Shaping a nanobody against an IS200-like transposase domain

A glutamate projects from a helix of our target, a bacterial transposase IS200-like domain-containing protein. Alanines and an isoleucine lie beside it, with aromatic side chains and further glutamates nearby. None of these binders has been made or tested, so every structure and outcome is computed.

The target sequence: MRRRHQRLNFVGSLHFVTTVTLERGNWFVSVNACTEILTIFEHYRKQCGLDCFGYVLMPDHLHALLMQTADDKTVSQFMNSLKRETSKSLHLADFAADTLWRERYDDVLIPGQRAAAARIEYMHYNPVRRGLVTEATDYLWSSVRFYFELSDHGLVTLSRP

The starting nanobody: QVQLVESGGSLVQPGGSLRLSCAASGRSVWPLVMGWFRQAPGKEREFVAAISWSGVRTNYADSAKGRFTLSRDNTKNTVYLQMNSLKPDDTAVYYCAAGRSVTVSSTEEKYDYWGQGTQVTVSS

In silico complex, binder last:
Amino acid sequence: MRRRHQRLNFVGSLHFVTTVTLERGNWFVSVNACTEILTIFEHYRKQCGLDCFGYVLMPDHLHALLMQTADDKTVSQFMNSLKRETSKSLHLADFAADTLWRERYDDVLIPGQRAAAARIEYMHYNPVRRGLVTEATDYLWSSVRFYFELSDHGLVTLSRP
Amino acid sequence: QVQLVESGGSLVQPGGSLRLSCAASGRSVWPLVMGWFRQAPGKEREFVAAISWSGVRTNYADSAKGRFTLSRDNTKNTVYLQMNSLKPDDTAVYYCAAGRSVTVSSTEEKYDYWGQGTQVTVSS
Repeated sequence: MRRRHQRLNFVGSLHFVTTVTLERGNWFVSVNACTEILTIFEHYRKQCGLDCFGYVLMPDHLHALLMQTADDKTVSQFMNSLKRETSKSLHLADFAADTLWRERYDDVLIPGQRAAAARIEYMHYNPVRRGLVTEATDYLWSSVRFYFELSDHGLVTLSRP
Repeated sequence: QVQLVESGGSLVQPGGSLRLSCAASGRSVWPLVMGWFRQAPGKEREFVAAISWSGVRTNYADSAKGRFTLSRDNTKNTVYLQMNSLKPDDTAVYYCAAGRSVTVSSTEEKYDYWGQGTQVTVSS
């Protein structure tokens, strides 16, 4: 099918990205692993100048809602850096696999505020749906605590939609 | 912190319709789950309906299903309860409630903020 719409990477483009661990391995369960992933996430988010509107790091996957703010620094560049650097960091730390992530990730353009709100809510609910916690605010590895203005709102600098 | 103000309660005949509104204001009004509870004279307050912040998920009490529709407008921080086919049993004070939750609970204790209530009377 031929596309009439513009390229996916432009200033103001809002991307819901998903990357999944190889064979859906549950690599993100310890405080150290989750902290390392999110520290690397924040480093490259700042380097790429992306706004983050929400995220969740699940044991076997990561979701984030990211907006491109500069012409030459794209969400795909960020995802490539994130996947490469987290693989290197955690590979050295005890993982047996040569790569942490599946080769490809999902990237969905989000058209407006209602769709963005739905994806943020989805991300915050995911740990509850998966039975990791009873209350979303008990899960430390998502943006939910920022949105409820709790004092320890995490390692990633958030923007509001 | 969050204030909830209900409106739209009135007297209506059986079979009639009403639309209740609840406007939220104050600090941290989003992302809140919002819903409605009601209390008839001499009865415990009971759950009516709730809607998630995004509006994607809803929960309705059995007594409301098929007759009541909950919606929200986040540009106005307002939820609406459209009540159709009203019965005398629907007579109650209707309370708007909001909570810091990503679930749409029917449990009163999950709601942190409450409005003053608006009276709905269904009578011939």

Numbering runs sequentially along each chain, without an antibody numbering scheme. At the start, the binder's CDR2 loop meets that glutamate, the target's Glu121. CDR1 lies by the target's Tyr147, Phe148 and Glu149, and CDR3 reaches across its Tyr125 to Glu135. Every edit is made in the binder, on the best design so far, which we call the incumbent.

1. Where does Arg27Tyr+Trp30Glu stand relative to the incumbent? Behind it in predicted binding. In CDR1, Arg27 forms a salt bridge with the target's Glu149, while Trp30 rests against its Tyr147, Arg160 and Pro161. The variant has no reliable pose. Removing a positive charge and adding a negative one near a glutamate may be unfavorable, though we cannot separate the edits.

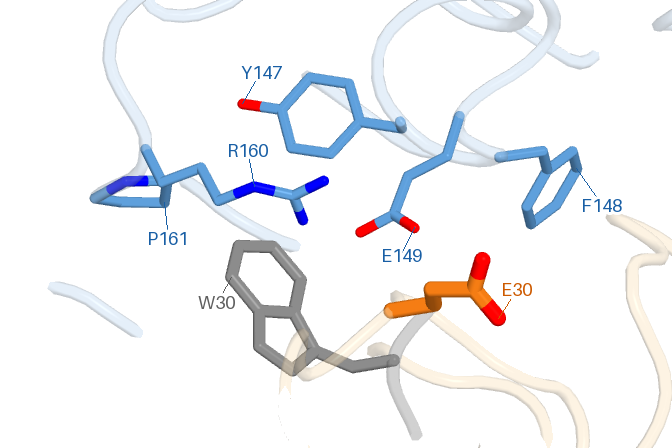
Trp30Glu beside the target's Tyr147, Glu149, Arg160 and Pro161, with the old side chain gray, the new one orange and target residues blue. Each close-up shows one of several predicted models, with close polar atoms joined by dashes; only those that persist from model to model count as bonds in the text.

2. Does Trp30Phe weaken the binder's hold? No, the predicted hold becomes firmer, and this variant is our new incumbent. Where tryptophan lies against the target's Tyr147, Arg160 and Pro161, phenylalanine settles against Glu149. The smaller ring may sit more comfortably in this version of the loop, but the contacts alone do not explain the gain.

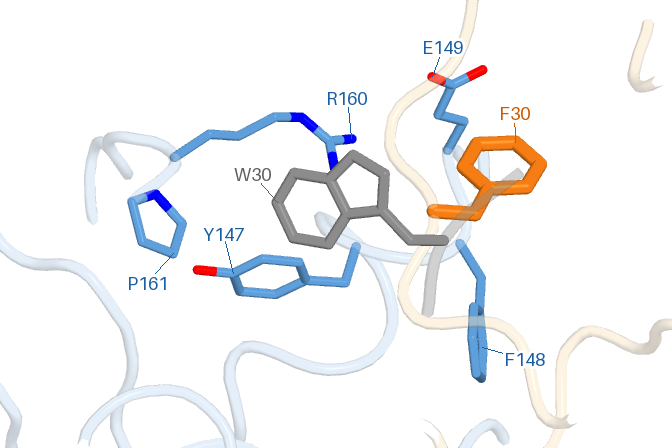
Trp30Phe among the target's Tyr147, Phe148, Glu149, Arg160 and Pro161.

3. If we make Phe30Trp+Val33Thr, does binding suffer? Yes, it is predicted to suffer badly, and no trustworthy pose emerges. Phe30's contact with the target's Glu149 is given up, while Val33, also in CDR1, has no lasting target contact to lose. This variant is simply the starting design with Thr33, so suspicion falls on the threonine. Perhaps the nonpolar valine supports the binding loops.

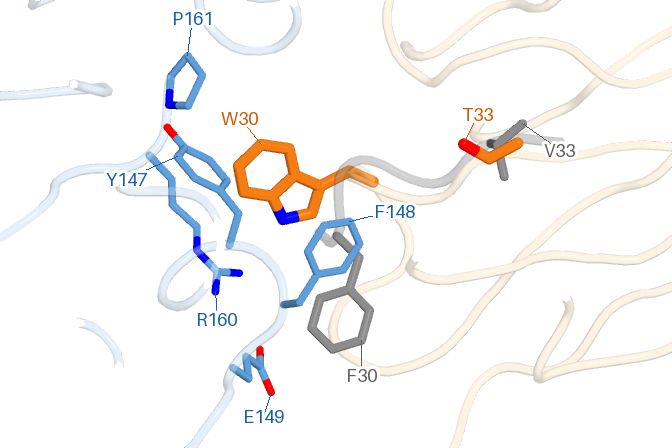
Phe30Trp and Val33Thr, with the target's Tyr147, Phe148, Glu149 and Arg160.

4. Would we prefer Val29Gln+Ser52Asp for engaging the target? No, the incumbent is predicted to bind far better. Val29 in CDR1 leans on the target's Arg160, and Ser52 in CDR2 hydrogen-bonds to its Glu121. The variant cannot be placed with confidence. Aspartate would put one carboxylate beside another, a plausible source of repulsion, although the glutamine may contribute too.

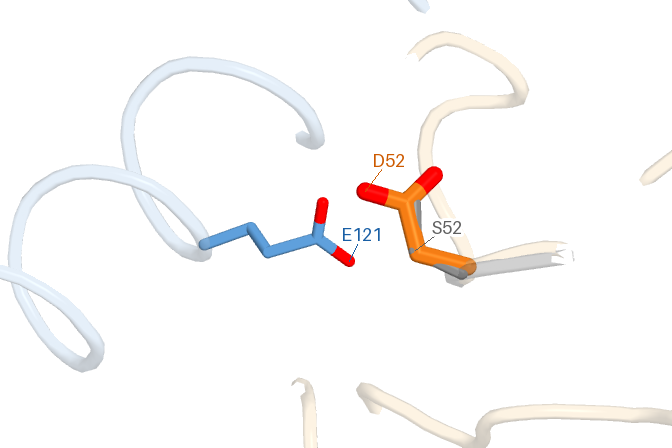
Ser52Asp by the target's Glu121, overlaid on the earlier design's pose.

5. How does Phe30Tyr+Ser54Lys rank against the incumbent? Far behind in predicted binding, with no dependable pose. Tyrosine adds a hydroxyl to the ring that meets the target's Glu149. Ser54 in CDR2 nestles against the target's Ala117 and Ala118 and hydrogen-bonds to Glu121 through both backbone and side chain. Lysine's charge might seem attractive here, but its length may not fit so close to the helix. Either edit could be responsible.

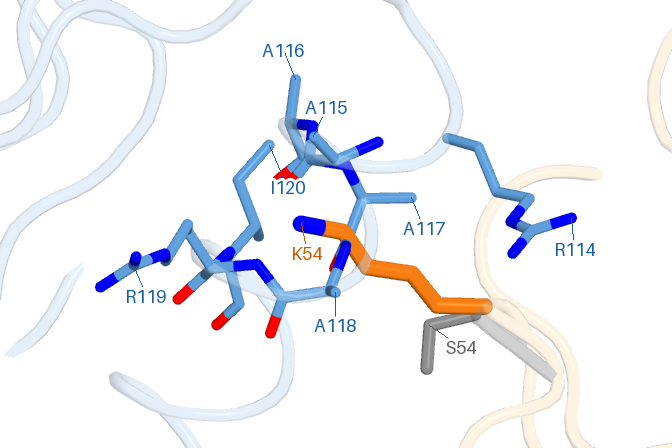
Ser54Lys along the target's Arg114 to Ile120, overlaid on the earlier design's pose.

6. Does Arg57Trp+Thr103Val loosen the grip? Yes, the predicted grip is much weaker, and the pose becomes uncertain. In the incumbent, Arg57 of CDR2 and Thr103 of CDR3 both touch the target's Tyr125, and Arg57 also forms a salt bridge with Glu121. Tryptophan cannot supply that charge, and valine lacks threonine's hydroxyl. Either loss could matter.

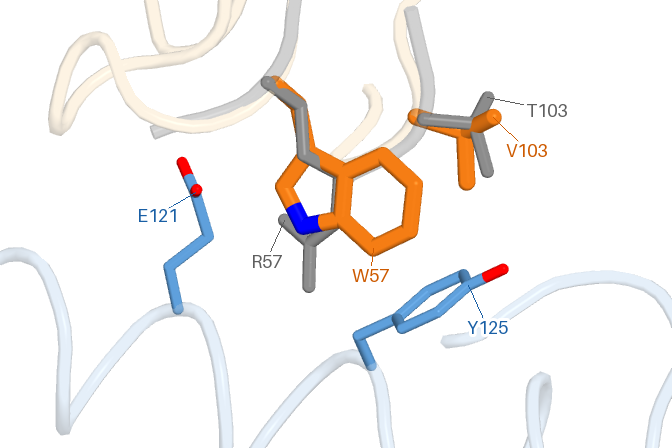
Arg57Trp and Thr103Val near the target's Glu121 and Tyr125, overlaid on the earlier design's pose.

7. Would binding suffer with Trp53Met? Yes, severely, according to the prediction. Trp53 in CDR2 covers the target's Ala117 and Ile120, with a backbone hydrogen bond to Glu121. With methionine, no convincing pose remains. This lone edit shows that the side chain matters. Methionine is hydrophobic too, so we infer that the patch needs the broad, rigid surface of the ring.

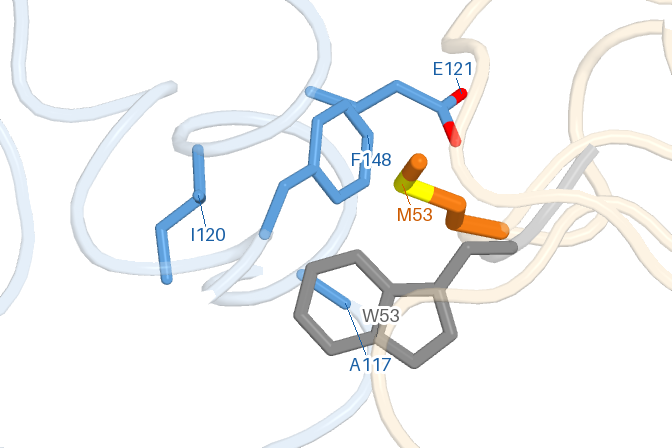
Trp53Met near the target's Ala117, Ile120, Glu121 and Phe148, overlaid on the earlier design's pose.

8. Is Thr103Val alone preferable to the incumbent? No, the incumbent has the better predicted binding. Valine has nearly the same shape as threonine and still rests on the target's Tyr125, so the contacts leave the decline unexplained. The hydroxyl may suit the local water or loop shape. Since the pose survives here, the heavier loss in variant 6 probably involves Arg57Trp.

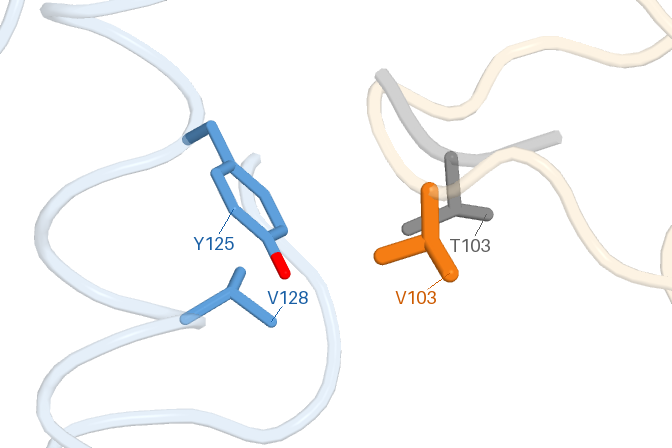
Thr103Val beside the target's Tyr125 and Val128.

9. Where does Val29Tyr+Arg100Leu leave us? Far behind the incumbent in computed binding, and without a credible pose. Val29 touches the target's Arg160, and Arg100 in CDR3 lies against its Phe148. Tyrosine may crowd the first spot, while leucine gives up the attraction a positive charge can have for an aromatic ring. We cannot tell which matters more.

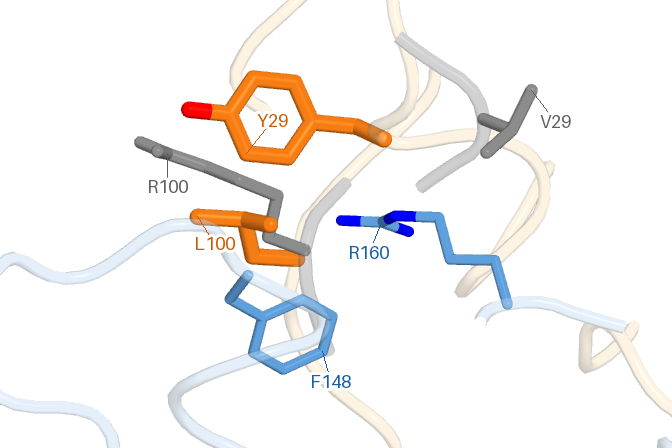
Val29Tyr and Arg100Leu with the target's Phe148 and Arg160, overlaid on the earlier design's pose.

10. Does Ser52His+Ser54Thr reduce the hold on the target? Yes, the predicted hold is greatly reduced, and the binder finds no settled placement. Both serines hydrogen-bond to the target's Glu121. Histidine and threonine can donate hydrogen bonds as well, but both are bulkier. The likely lesson is that at least one of these positions has little room to spare.

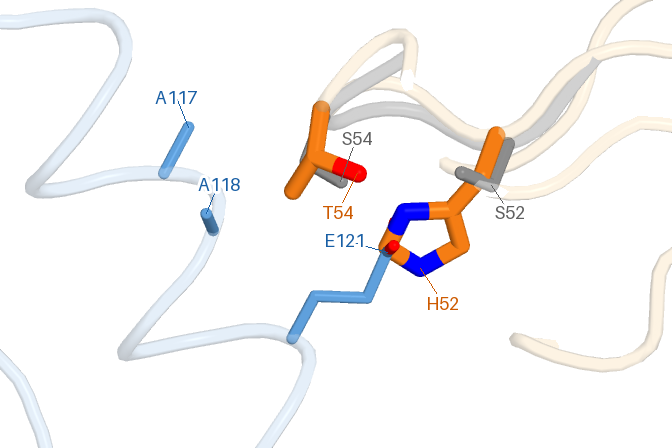
Ser52His and Ser54Thr by the target's Ala117, Ala118 and Glu121, overlaid on the earlier design's pose.

11. If we introduce Ser28Val+Gly55Ala, does binding suffer? No, predicted binding improves, and both edits join Phe30 in the incumbent. Ser28 in CDR1 hydrogen-bonds to the target's Glu149, whereas valine keeps no steady contact. Position 55 in CDR2 has none before or after. The contacts therefore do not account for the gain. Either edit might restrain its loop in a useful shape.

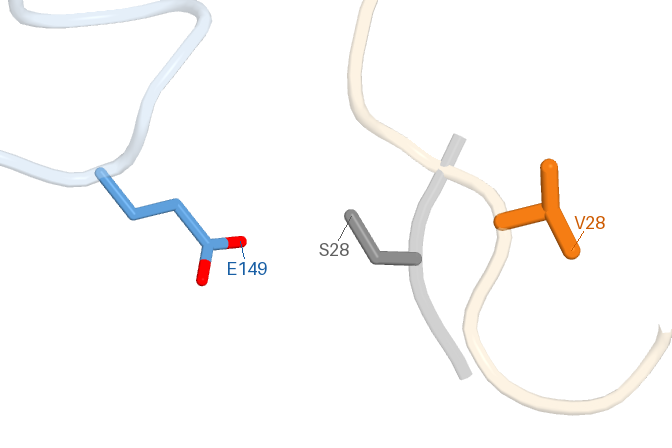
Ser28Val near the target's Glu149.

12. Would we choose Pro31Ser+Arg57Lys over the incumbent? No, the incumbent is expected to bind better. Serine keeps Pro31's contacts with the target's Tyr147 and Phe148, but lysine only grazes Tyr125, on which Arg57 rests. The binder's Arg27 and Val28 gain packing against Glu149, and its Trp53 against Glu121. Meanwhile its Phe30 leaves Phe148 and Glu149, and its Val29 loses a backbone hydrogen bond to Arg160. CDR1 seems to shift, perhaps for want of proline's rigidity, though both edits may carry a cost.

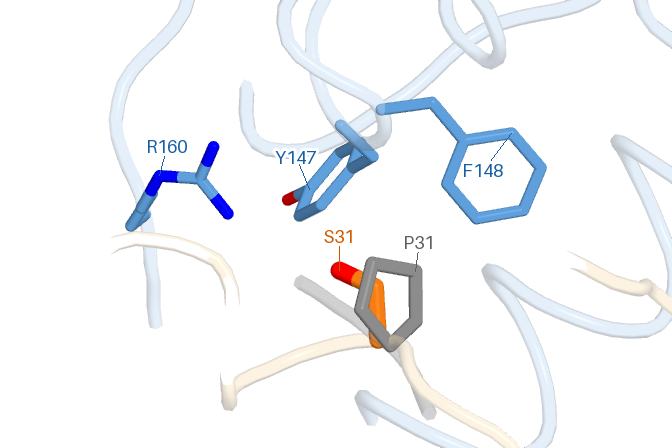
Pro31Ser with the target's Tyr147, Phe148 and Arg160.

13. Where does Arg57Val+Thr103Arg stand? Behind the incumbent in modelled binding. Arg103 keeps threonine's contact with the target's Tyr125 and adds a hydrogen bond to the backbone of its Thr134. Val57, however, no longer maintains arginine's contact with Tyr125, presumably because it is too short. A new hydrogen bond does not guarantee a better interface overall.

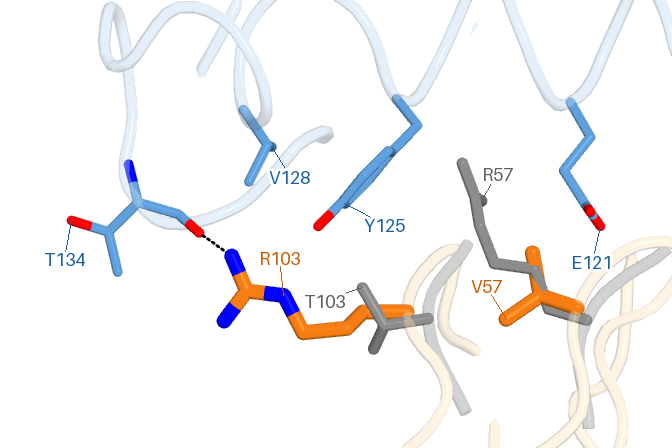
Arg57Val and Thr103Arg among the target's Glu121, Tyr125, Val128 and Thr134.

14. Does Phe30Trp+Ser101Arg weaken the hold? No, the computed hold tightens, and both edits are carried forward. Phe30 lies against the target's Phe148 and Glu149. Tryptophan keeps the Phe148 contact and hydrogen-bonds to Glu149, which phenylalanine's ring cannot do. In CDR3, Ser101 merely brushes Phe148, whereas arginine reaches the target's Glu135 and forms a salt bridge. Both changes look helpful, but neither is isolated. Recalling variant 2, we infer that the better ring at position 30 may depend on the surrounding sequence.

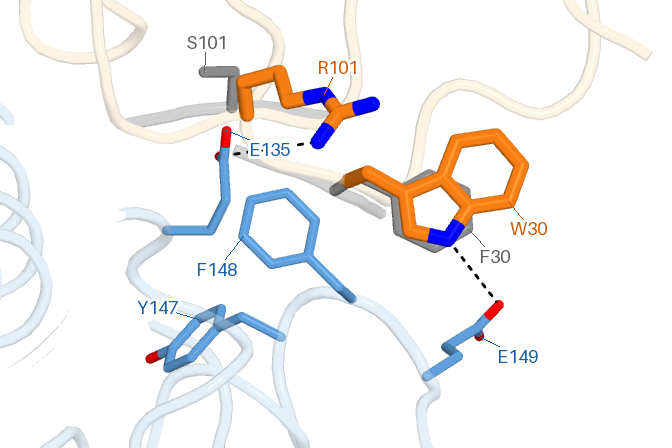
Phe30Trp and Ser101Arg with the target's Glu135, Tyr147, Phe148 and Glu149.

15. Would Pro31Ser+Ser105Gly harm binding? Yes, the predicted loss is large. Ser31 retains proline's packing on the target's Tyr147 and Phe148 and even hydrogen-bonds to the Tyr147 backbone. But the binder's Trp30 abandons Phe148 and Glu149 for Arg160, and its Val29 loses the backbone hydrogen bond to Arg160. Both variants with Ser31 thus rearrange CDR1, suggesting that proline organizes the loop. Position 105 has no steady target contact either way, though glycine could loosen CDR3.

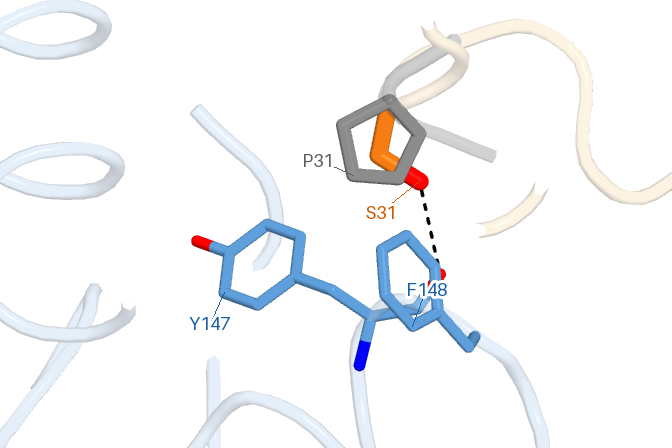
Pro31Ser against the target's Tyr147 and Phe148.

16. Is Arg27Gln+Ser54Asp the better choice for engaging the target? No, predicted binding strongly favors the incumbent, and the variant's pose is unresolved. Glutamine cannot make Arg27's salt bridge with the target's Glu149. Aspartate puts a negative charge where Ser54 hydrogen-bonds to the target's Glu121. Both edits plausibly work against this acidic site.

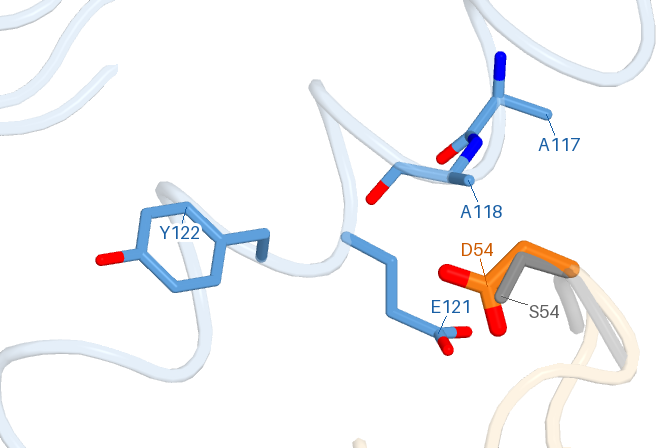
Ser54Asp near the target's Ala117, Ala118, Glu121 and Tyr122, overlaid on the earlier design's pose.

17. How does Arg57Lys alone compare with the incumbent? It falls far behind in predicted binding. Arginine lies against the target's Tyr125, while lysine makes only glancing contact. The charge is unchanged, so we infer that arginine's reach and flat guanidinium group are what suit the tyrosine. That also fits the variants carrying tryptophan or valine here.

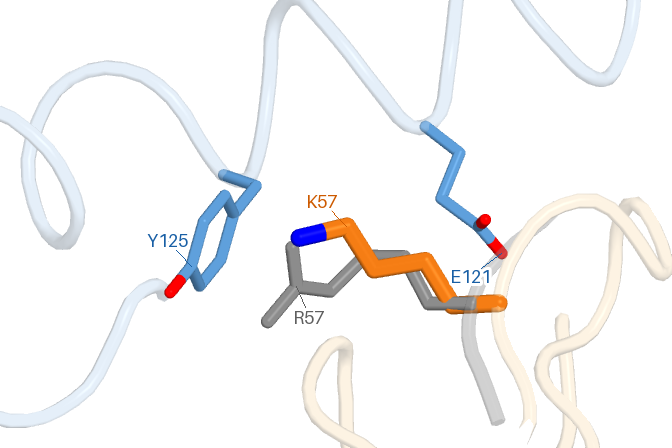
Arg57Lys beside the target's Glu121 and Tyr125.

The best design overall is variant 14. It differs from the start by Ser28Val+Gly55Ala+Ser101Arg, with position 30 back at tryptophan. It is predicted to bind far better than the starting nanobody, although its modelled interface is only moderately certain.

The final sequence: QVQLVESGGSLVQPGGSLRLSCAASGRVVWPLVMGWFRQAPGKEREFVAAISWSAVRTNYADSAKGRFTLSRDNTKNTVYLQMNSLKPDDTAVYYCAAGRRVTVSSTEEKYDYWGQGTQVTVSS

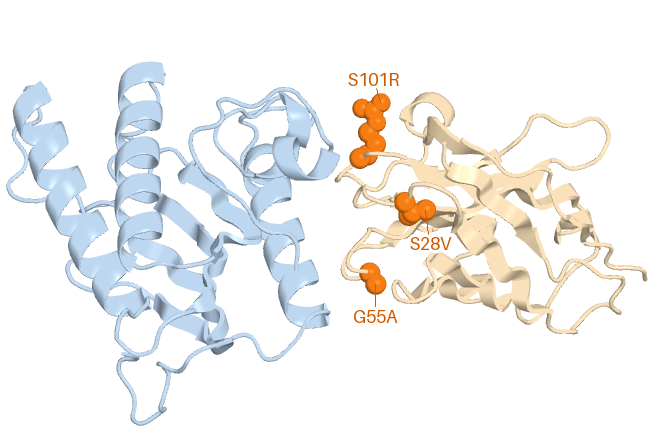
The whole final complex, with the target pale blue, the binder pale orange and the side chains that differ from the start as orange spheres.

What, then, does this target want? In CDR2, the predictions favor small hydrogen-bond donors, Ser52 and Ser54, at the target's Glu121, the broad ring of Trp53 over its Ala117 and Ile120, and Arg57 against its Tyr125. Single edits support Trp53 and Arg57 directly, as they support threonine over valine at binder position 103.

In CDR1, they favor Arg27 opposite the target's Glu149, an aromatic ring at position 30, and rigid Pro31 on the target's Tyr147 and Phe148. In CDR3, the best model sets Arg100 against the target's Phe148, Val102 among its His124, Tyr125, Ala136 and Phe148, and positively charged Arg101 and Lys110 at its Glu135.

The predictions discourage acidic side chains near the target's glutamates, extra bulk at the CDR2 serines, and changes to the binder's Val29 or Val33, although that evidence comes from paired edits. They also warn against swaps that preserve only hydrophobicity or charge, such as Trp53Met and Arg57Lys, because shape appears to matter as well.